# Substitutions in a nanobody designed against Imm1

The target was the immunity protein Imm1 from Thermoactinomycetaceae.

Target sequence: MNLWQLRILTPGEIEVITSPSWDHIKLVLDQVDGFALDNVSLLSEEAGDLMVAGGDEYNGVKLYYVSYYLDGYSEDLVNPSVSKEDEKHITITVQEVGTDIPRRYLVEYRDMIKAFKYFFETGELTKDQEWE

Starting nanobody, numbered sequentially along the chain: EVQLLESGGGEVQPGGSLRLSCAASGFKRIFRFESWYRQAPGKQREWVSTISSDGSTNYAESVKGRFTISRDNAKNTLYLQMSSLRAEDTAVYYCAKTNFPFPPGVEDQYDYWGQGTLVTVKP

Co-folded model of the target and the binder:
Amino acid sequence: MNLWQLRILTPGEIEVITSPSWDHIKLVLDQVDGFALDNVSLLSEEAGDLMVAGGDEYNGVKLYYVSYYLDGYSEDLVNPSVSKEDEKHITITVQEVGTDIPRRYLVEYRDMIKAFKYFFETGELTKDQEWE
Amino acid sequence: EVQLLESGGGEVQPGGSLRLSCAASGFKRIFRFESWYRQAPGKQREWVSTISSDGSTNYAESVKGRFTISRDNAKNTLYLQMSSLRAEDTAVYYCAKTNFPFPPGVEDQYDYWGQGTLVTVKP
Repeated sequence: MNLWQLRILTPGEIEVITSPSWDHIKLVLDQVDGFALDNVSLLSEEAGDLMVAGGDEYNGVKLYYVSYYLDGYSEDLVNPSVSKEDEKHITITVQEVGTDIPRRYLVEYRDMIKAFKYFFETGELTKDQEWE
Repeated sequence: EVQLLESGGGEVQPGGSLRLSCAASGFKRIFRFESWYRQAPGKQREWVSTISSDGSTNYAESVKGRFTISRDNAKNTLYLQMSSLRAEDTAVYYCAKTNFPFPPGVEDQYDYWGQGTLVTVKP
């Protein structure tokens, strides 16, 4: 069983919620909008750190950067709808700073939530999504 | 809860040496970036050095060749070995750590900060 912490970074404030329920995690993730809240992490010592940044709108759709880290090992969630040859970058908000991210690492809400829910339930990255 | 605690500060003569330590508790894993910052009285906090999870290091120009950042993974401790100390090195030294996948552009992008340890180089 993972001892989860949910880490919420807002301007001038860091809030840590220990042992959050999934409902609480989802409520927080639903608030990621690239403005009032642009960075949330779900972590445990055993499983590592799954982080989301952004939530900025691009053409009416919120886009998210989702990154996993554990002890020098990292993986970024890939958008399956974007070609590997697509070199476009989109600027999203990462800890209040505009950051250019390759389009292929910017996913939509459904994919972000799927990754976080599976990580919360299992301590692992989804096996039916692409990670690089 | 992750907590960072600095130690090893004190008074030293010019040309002397000190080793600062930053012990982490509540999280035993290696962070993506671990850094030292310092703040002299009446000045803005400035970056000193960073070590990445792959072991690569970077230093502010003002400390290159005199300071060495290192990490002992078994002790979960970050170090700053300071030598050839000068009066301008007098400051409160802070450790900061983050799992953020980008090198932070400003200090407030680090997730965890210690309380600081005072280094005084005598005039």

Every structure and every effect described here was computed, and none was measured in a laboratory.

## Candidate 1: I30E

The first candidate replaced Ile30, in the nanobody's CDR1 loop, with glutamate. The backbone of Ile30 had formed hydrogen bonds to the target's Tyr69 and Asp71.

The substitution was predicted to be harmful, and the starting design remained the incumbent. The candidate could not be placed reliably on Imm1, so its contacts were unknown. One possible cause was repulsion between the new carboxylate and the target's Asp71.

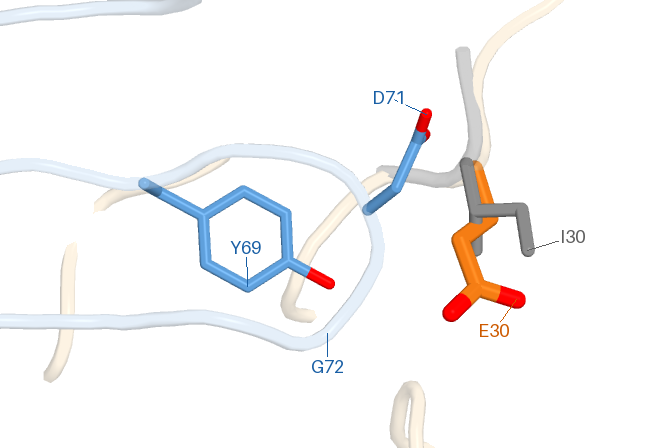
I30E is shown with the old side chain in gray, the new one in orange, and target residues Tyr69, Asp71 and Gly72 in blue. In every panel, a dashed line is a polar contact in that particular model; the text follows the consensus of the predictions, so the two can differ.

## Candidate 2: I30Y

The same isoleucine, with its backbone bonds to the target's Tyr69 and Asp71, was next changed to tyrosine.

This candidate was predicted to bind worse than the incumbent and was set aside. Again, no dependable binding orientation emerged. Since tyrosine is neutral, charge could not explain both results. The isoleucine side chain may have helped hold CDR1 in the shape that presented its backbone to the target.

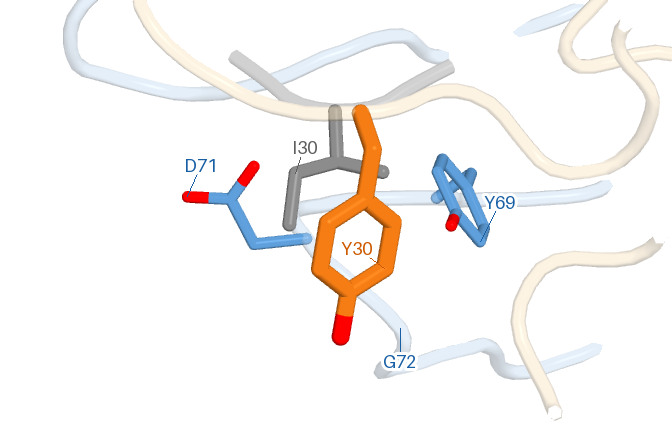
I30Y is shown beside target residues Tyr69, Asp71 and Gly72.

## Candidate 3: K28T and S53Y

This candidate combined threonine in place of Lys28 in CDR1 with tyrosine in place of Ser53 in CDR2. Lys28 had rested against the target's Glu45 and bonded to it through the backbone, while Ser53 had hydrogen-bonded to the target's Tyr69.

Together the substitutions were expected to help, and both entered the incumbent. Thr28 only grazed Glu45, whereas the Tyr53 ring lay against the target's Tyr69 and Gly72. Elsewhere, the nanobody's Arg29 gained a hydrogen bond to the backbone of the target's Ser44, and its Pro101 met the target's Ser67. Either the added ring or a resettled CDR1 could have been responsible, and this comparison could not separate them.

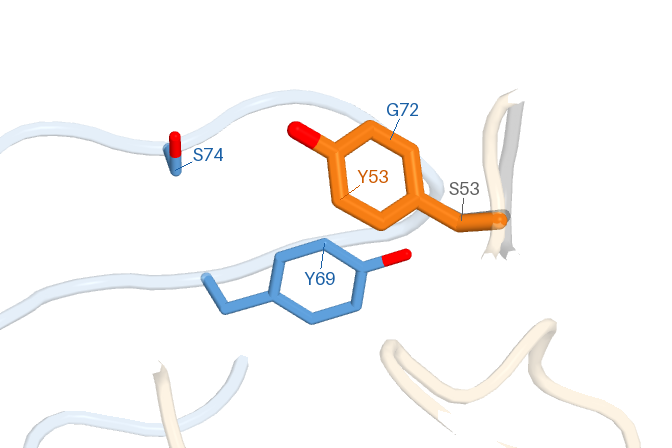
S53Y is shown with target residues Tyr69, Gly72 and Ser74.

## Candidate 4: R29K

Arg29 in CDR1 was exchanged for lysine. The arginine had hydrogen-bonded to the target backbone at Ser44 and Glu45 and had also lain against Glu45.

Although it preserved the positive charge, the substitution was predicted to be severely damaging, and Arg29 stayed. The candidate had no trustworthy placement on the target. Arginine's flat guanidinium group can donate hydrogen bonds across a wider span than lysine's single amino group, and this stretch of target backbone probably favored that geometry.

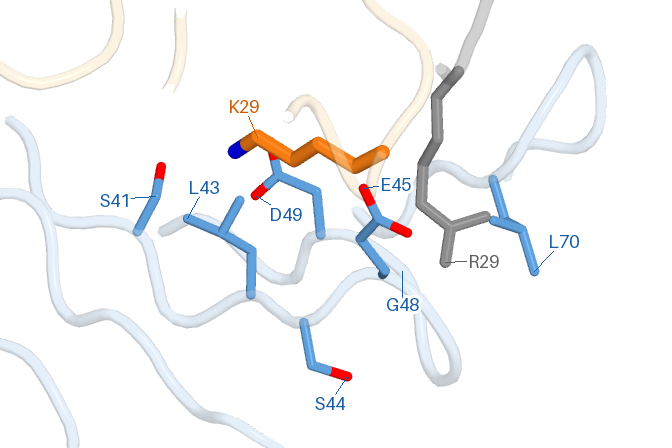
R29K is laid onto the incumbent's pose, among target residues including Ser44, Glu45, Asp49 and Leu70.

## Candidate 5: F27Y

Changing Phe27 to tyrosine added a hydroxyl to a CDR1 ring that had leaned on the target's Glu45.

The candidate was predicted to bind better and became the incumbent. Tyr27 leaned on Glu45 as before. Meanwhile, the nanobody's Arg29 lost its bond to the target's Ser44 backbone, and its Arg32 lost bonds to the target's Ser67 and the Tyr68 backbone. These contacts did not explain the gain, although a more polar ring may have suited the charged neighborhood.

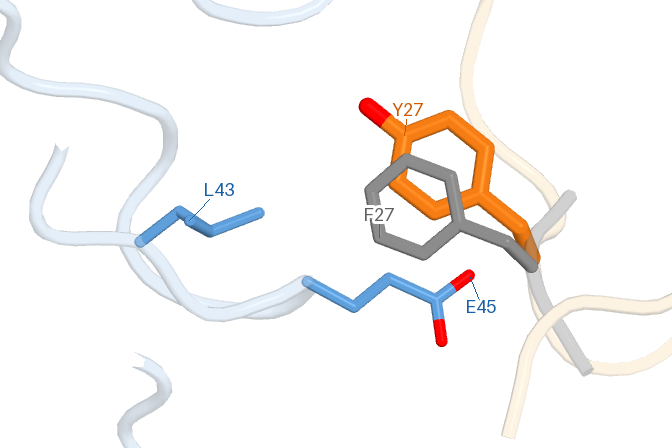
F27Y is shown next to target residues Leu43 and Glu45.

## Candidate 6: R32I

Isoleucine was substituted for Arg32, a CDR1 residue that had lain against the target's Tyr69.

This was expected to hurt greatly, so the incumbent was kept. No reliable complex was obtained. Arginine is long and can lay its charged end against an aromatic ring, an interaction that a short, branched hydrocarbon probably could not reproduce.

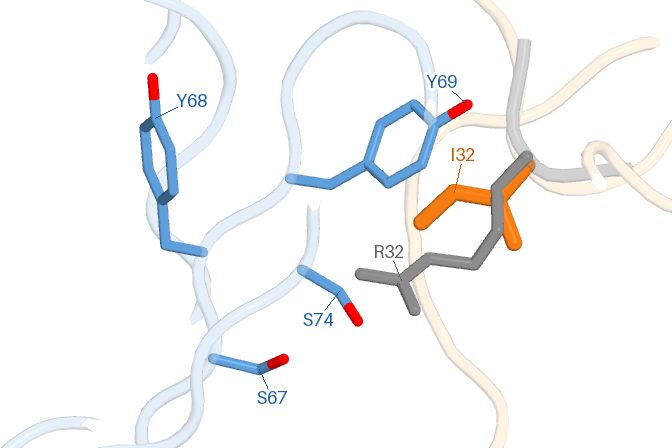
R32I is laid onto the incumbent's pose, with target residues Ser67, Tyr68, Tyr69 and Ser74.

## Candidate 7: Y27E

The nanobody's Tyr27, whose ring had rested on the target's Glu45, was changed to glutamate.

Binding was predicted to be worse, and Tyr27 was retained. Glu27 made only marginal contact with Glu45. The nanobody's Thr28 lost the hydrogen bonds it made to Glu45 in the incumbent, and its Arg29 lost a salt bridge to the target's Asp71. The bonds that had disappeared with F27Y returned but did not compensate. Replacing a ring with an acid beside another acid probably cost packing and introduced repulsion.

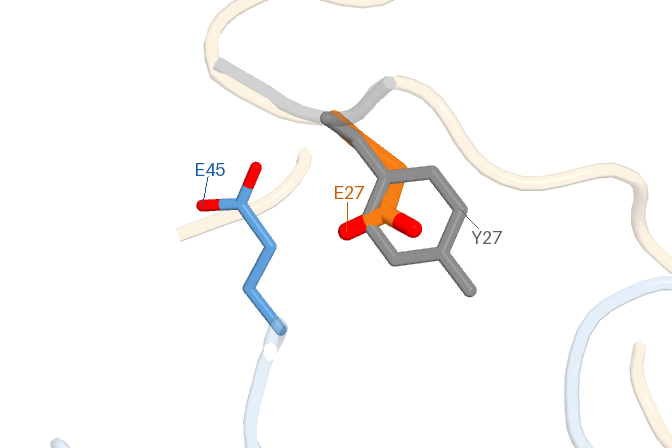
Y27E is shown with target residue Glu45.

## Candidate 8: F102L

In CDR3, Phe102 was replaced with leucine. Its ring had sat in a hydrophobic patch formed by the target's Tyr65, Val94, Thr99 and Ile101.

The substitution was predicted to be damaging and was not carried forward. Leu102 lost the patch and merely brushed the target's Gln95. The nanobody's Phe100 picked up the target's Leu9 and Ser41, and its Arg32 bonded to the target's Ser74, but its Tyr27 and Thr28 lost contacts with Glu45. Hydrophobicity alone was apparently insufficient, and the patch seemed to call for the reach and broad face of a ring.

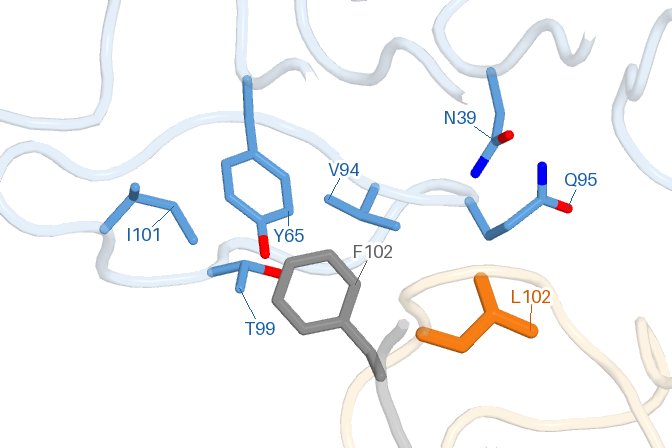
F102L is shown among target residues Asn39, Tyr65, Val94, Gln95, Thr99 and Ile101.

## Candidate 9: F100I

Phe100 in CDR3 was changed to isoleucine. The phenylalanine had contacted the target's Asn39, Met51, Val94 and Gln95.

The incumbent stood, because this substitution was expected to hurt. Ile100 kept only the contact with Gln95, and the nanobody's Tyr27 no longer rested on the target's Glu45. The smaller, branched side chain was probably too short to reach the strands bearing Asn39 and Met51.

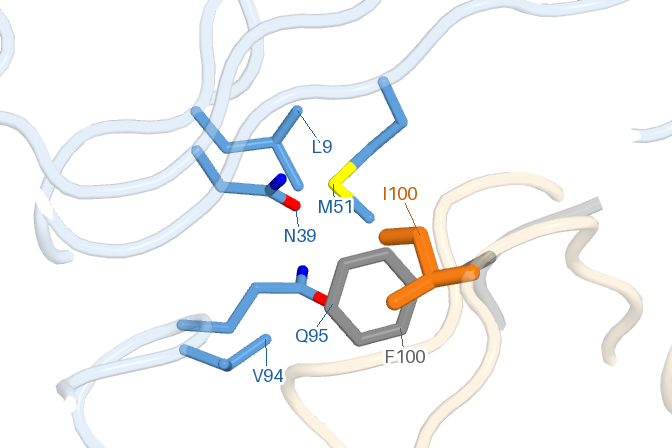
F100I is shown with target residues Leu9, Asn39, Met51, Val94 and Gln95.

## Candidate 10: Q109Y

Tyrosine took the place of Gln109, a CDR3 residue that had lain against the target's Gln95.

The substitution was predicted to be highly advantageous, and this candidate became the incumbent. Tyr109 pressed against the target's Val94 and Val97 and hydrogen-bonded to its Thr99. A ring for the valines and a hydroxyl for the threonine plausibly made tyrosine a close match to this mixed surface.

Other contacts shifted too. The nanobody's Thr28 and Asp108 settled against the target's Glu45 and Val97, respectively, and the backbone of its Arg32 bonded to the target's Tyr69. The nanobody's Tyr53 drew away from Tyr69, and its Phe100 from Val94 and Gln95.

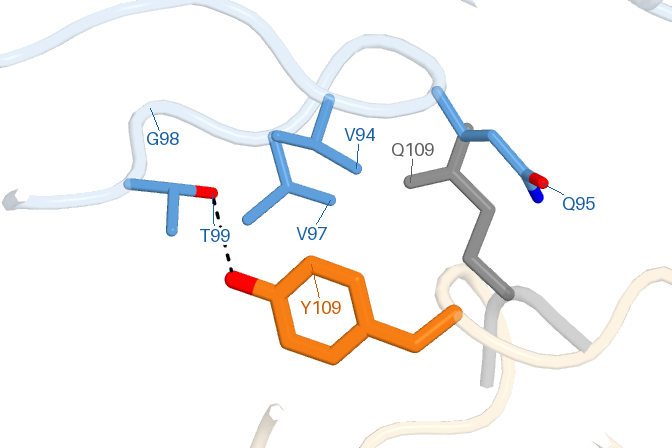
Q109Y is shown with the old binder laid onto the new pose, near target residues Val94, Gln95, Val97, Gly98 and Thr99.

## Candidate 11: G26R

Arginine was introduced in place of Gly26, a CDR1 residue that had made only glancing contact with the target's Glu45.

This candidate was predicted to bind far worse, and glycine was kept. Despite the nearby acid, Arg26 found no stable partner on the target. The nanobody's Thr28 lost its backbone bond and packing with Glu45, and its Asp108 left the target's Val97. Its Phe100 regained the target's Val94 and Gln95, and its Pro101 met the target's Met51, without offsetting the loss. Glycine permits backbone angles that other residues resist, so the substitution may have distorted CDR1.

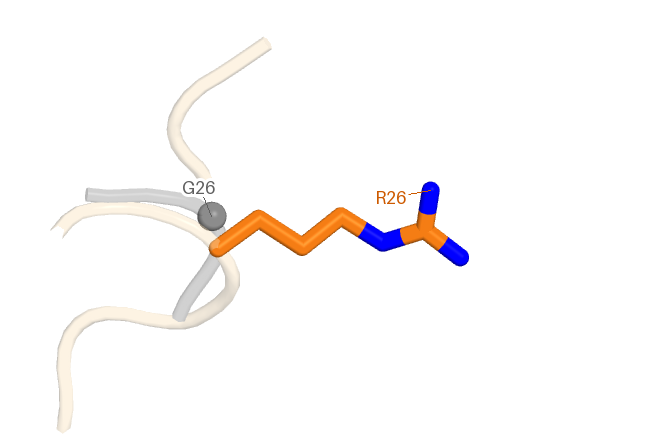
G26R is shown with the old binder laid onto the new pose and no target residue close enough to draw.

## Candidate 12: F100W

The nanobody's Phe100 was changed to tryptophan. In the incumbent, its ring had touched the target's Asn39 and Met51.

Predicted to be helpful, the substitution was adopted. Trp100 kept those partners and extended to the target's Val52, Ala53 and Tyr65. The nanobody's N terminus also engaged, with Glu1 against the target's Val16 and the Val2 backbone bonded to the target's Gln5, while its Arg29 settled on Glu45. In exchange, its Ile30 and Arg32 lost backbone bonds to the target's Tyr69, and its Pro101 eased away from Tyr65. The order of isoleucine, phenylalanine and tryptophan suggested that these target strands rewarded a larger, flatter side chain.

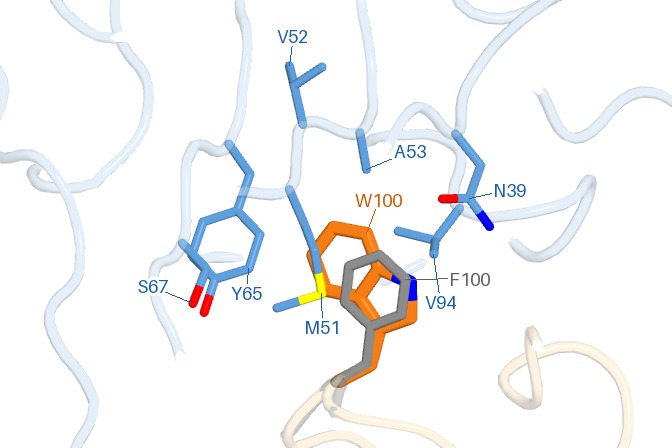
F100W is shown among target residues including Asn39, Met51, Val52, Ala53 and Tyr65.

## Candidate 13: W100F and P101D

This candidate returned the nanobody's Trp100 to phenylalanine and replaced the adjacent Pro101 with aspartate. Trp100 had covered the target's Asn39, Met51, Val52, Ala53 and Tyr65, while Pro101 had scarcely reached Tyr65.

The pair was predicted to be very harmful, and neither was kept. The nanobody adopted a different pose, with Phe100 against the target's Arg7, Ile14 and Ser41 and the Asp101 backbone bonded to the target's Gln95. Giving up tryptophan presumably accounted for part of the loss. Replacing a rigid proline with a charged residue may also have reshaped CDR3, although P101D was never tried alone.

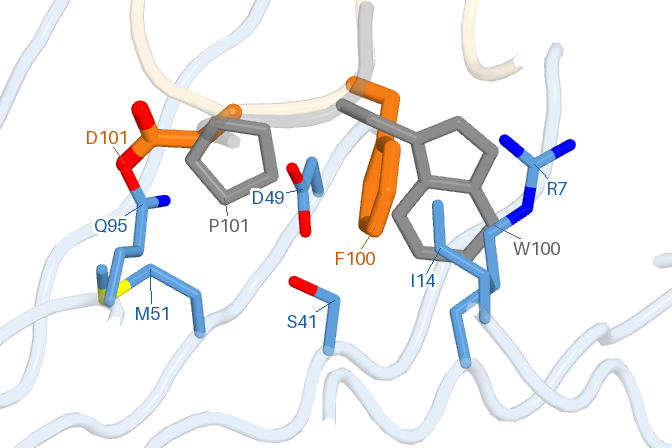
W100F and P101D are shown with the old binder laid onto the new pose, near target residues including Arg7, Ile14, Ser41 and Gln95.

## Candidate 14: Y53S

Tyr53 in CDR2, which by then lay only against the target's Gly72, was returned to serine.

The substitution was predicted to be harmless but offered no clear gain, so the incumbent kept tyrosine. Ser53 hydrogen-bonded to the target's Tyr69, apparently an even trade for the ring's contact. This hinted that K28T had mattered more in Candidate 3, although the intervening substitutions left that uncertain.

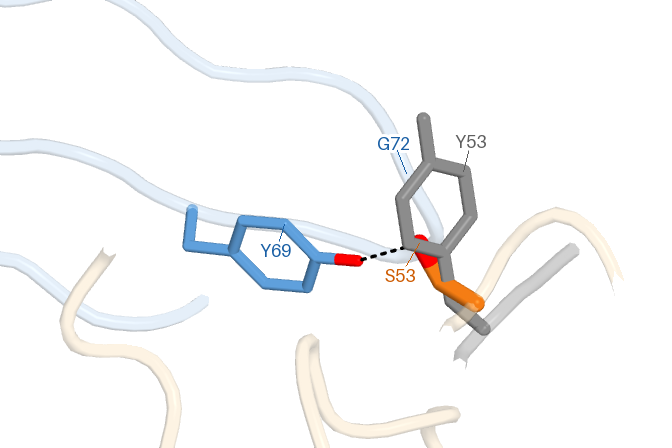
Y53S is shown beside target residues Tyr69 and Gly72.

## Candidate 15: R32N

The nanobody's Arg32, still resting on the target's Tyr69, was changed to asparagine.

The candidate was predicted to bind much worse, leaving the incumbent in place. Its position on Imm1 could not be modelled with confidence. A short polar side chain had now fared as poorly as a hydrophobic one, suggesting that arginine's length, charge or flat end mattered here.

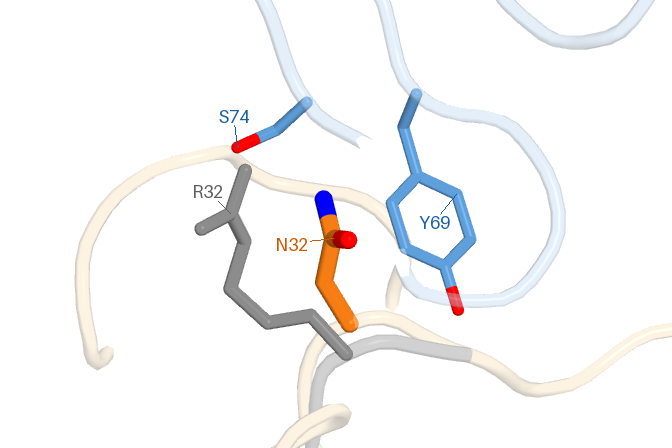
R32N is shown with target residues Tyr69 and Ser74.

## F27Y, K28T, S53Y, F100W and Q109Y together

The best design of the series was Candidate 12, which carried these five substitutions. It was predicted to bind far better than the starting nanobody, and its interface was modelled with confidence.

Final sequence: EVQLLESGGGEVQPGGSLRLSCAASGYTRIFRFESWYRQAPGKQREWVSTISYDGSTNYAESVKGRFTISRDNAKNTLYLQMSSLRAEDTAVYYCAKTNWPFPPGVEDYYDYWGQGTLVTVKP

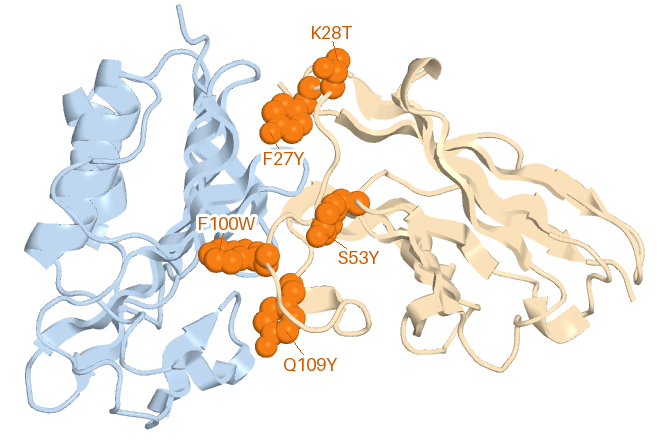
The final complex is shown with Imm1 in pale blue, the nanobody in pale orange, and the side chains that differ from the start as orange spheres.

## What the predictions favored against Imm1

In CDR3, the predictions favored aromatic side chains against the target's strands. Trp100 covered the surface around Imm1's Met51, Phe102 occupied the patch around its Tyr65 and Ile101, and Tyr109 combined contact with its Val94 and Val97 with a hydrogen bond to its Thr99. The nanobody's Asn99, Asp111 and Tyr112 added hydrogen bonds to the target's Asp49, Asn39 and Arg7, respectively, but were never varied.

In CDR1, the favored residues faced the target's Tyr69 and its acidic loop residues Glu45 and Asp71. Position 27 did best with a ring, preferably tyrosine, and Thr28 supplied hydrogen bonds to Glu45. Arginine was preferred at position 29, where it formed salt bridges with Glu45 and Asp71 in the final design, and at position 32, against Tyr69. Position 53 in CDR2 tolerated either serine or tyrosine.

The predictions argued against aliphatic replacements for the rings at positions 100 and 102, against glutamate near the target's acids, and against treating lysine as equivalent to Arg29. They also favored keeping the nanobody's Gly26, Ile30 and probably Pro101, which made little side-chain contact with Imm1 in the final design but may have held the binding loops in shape.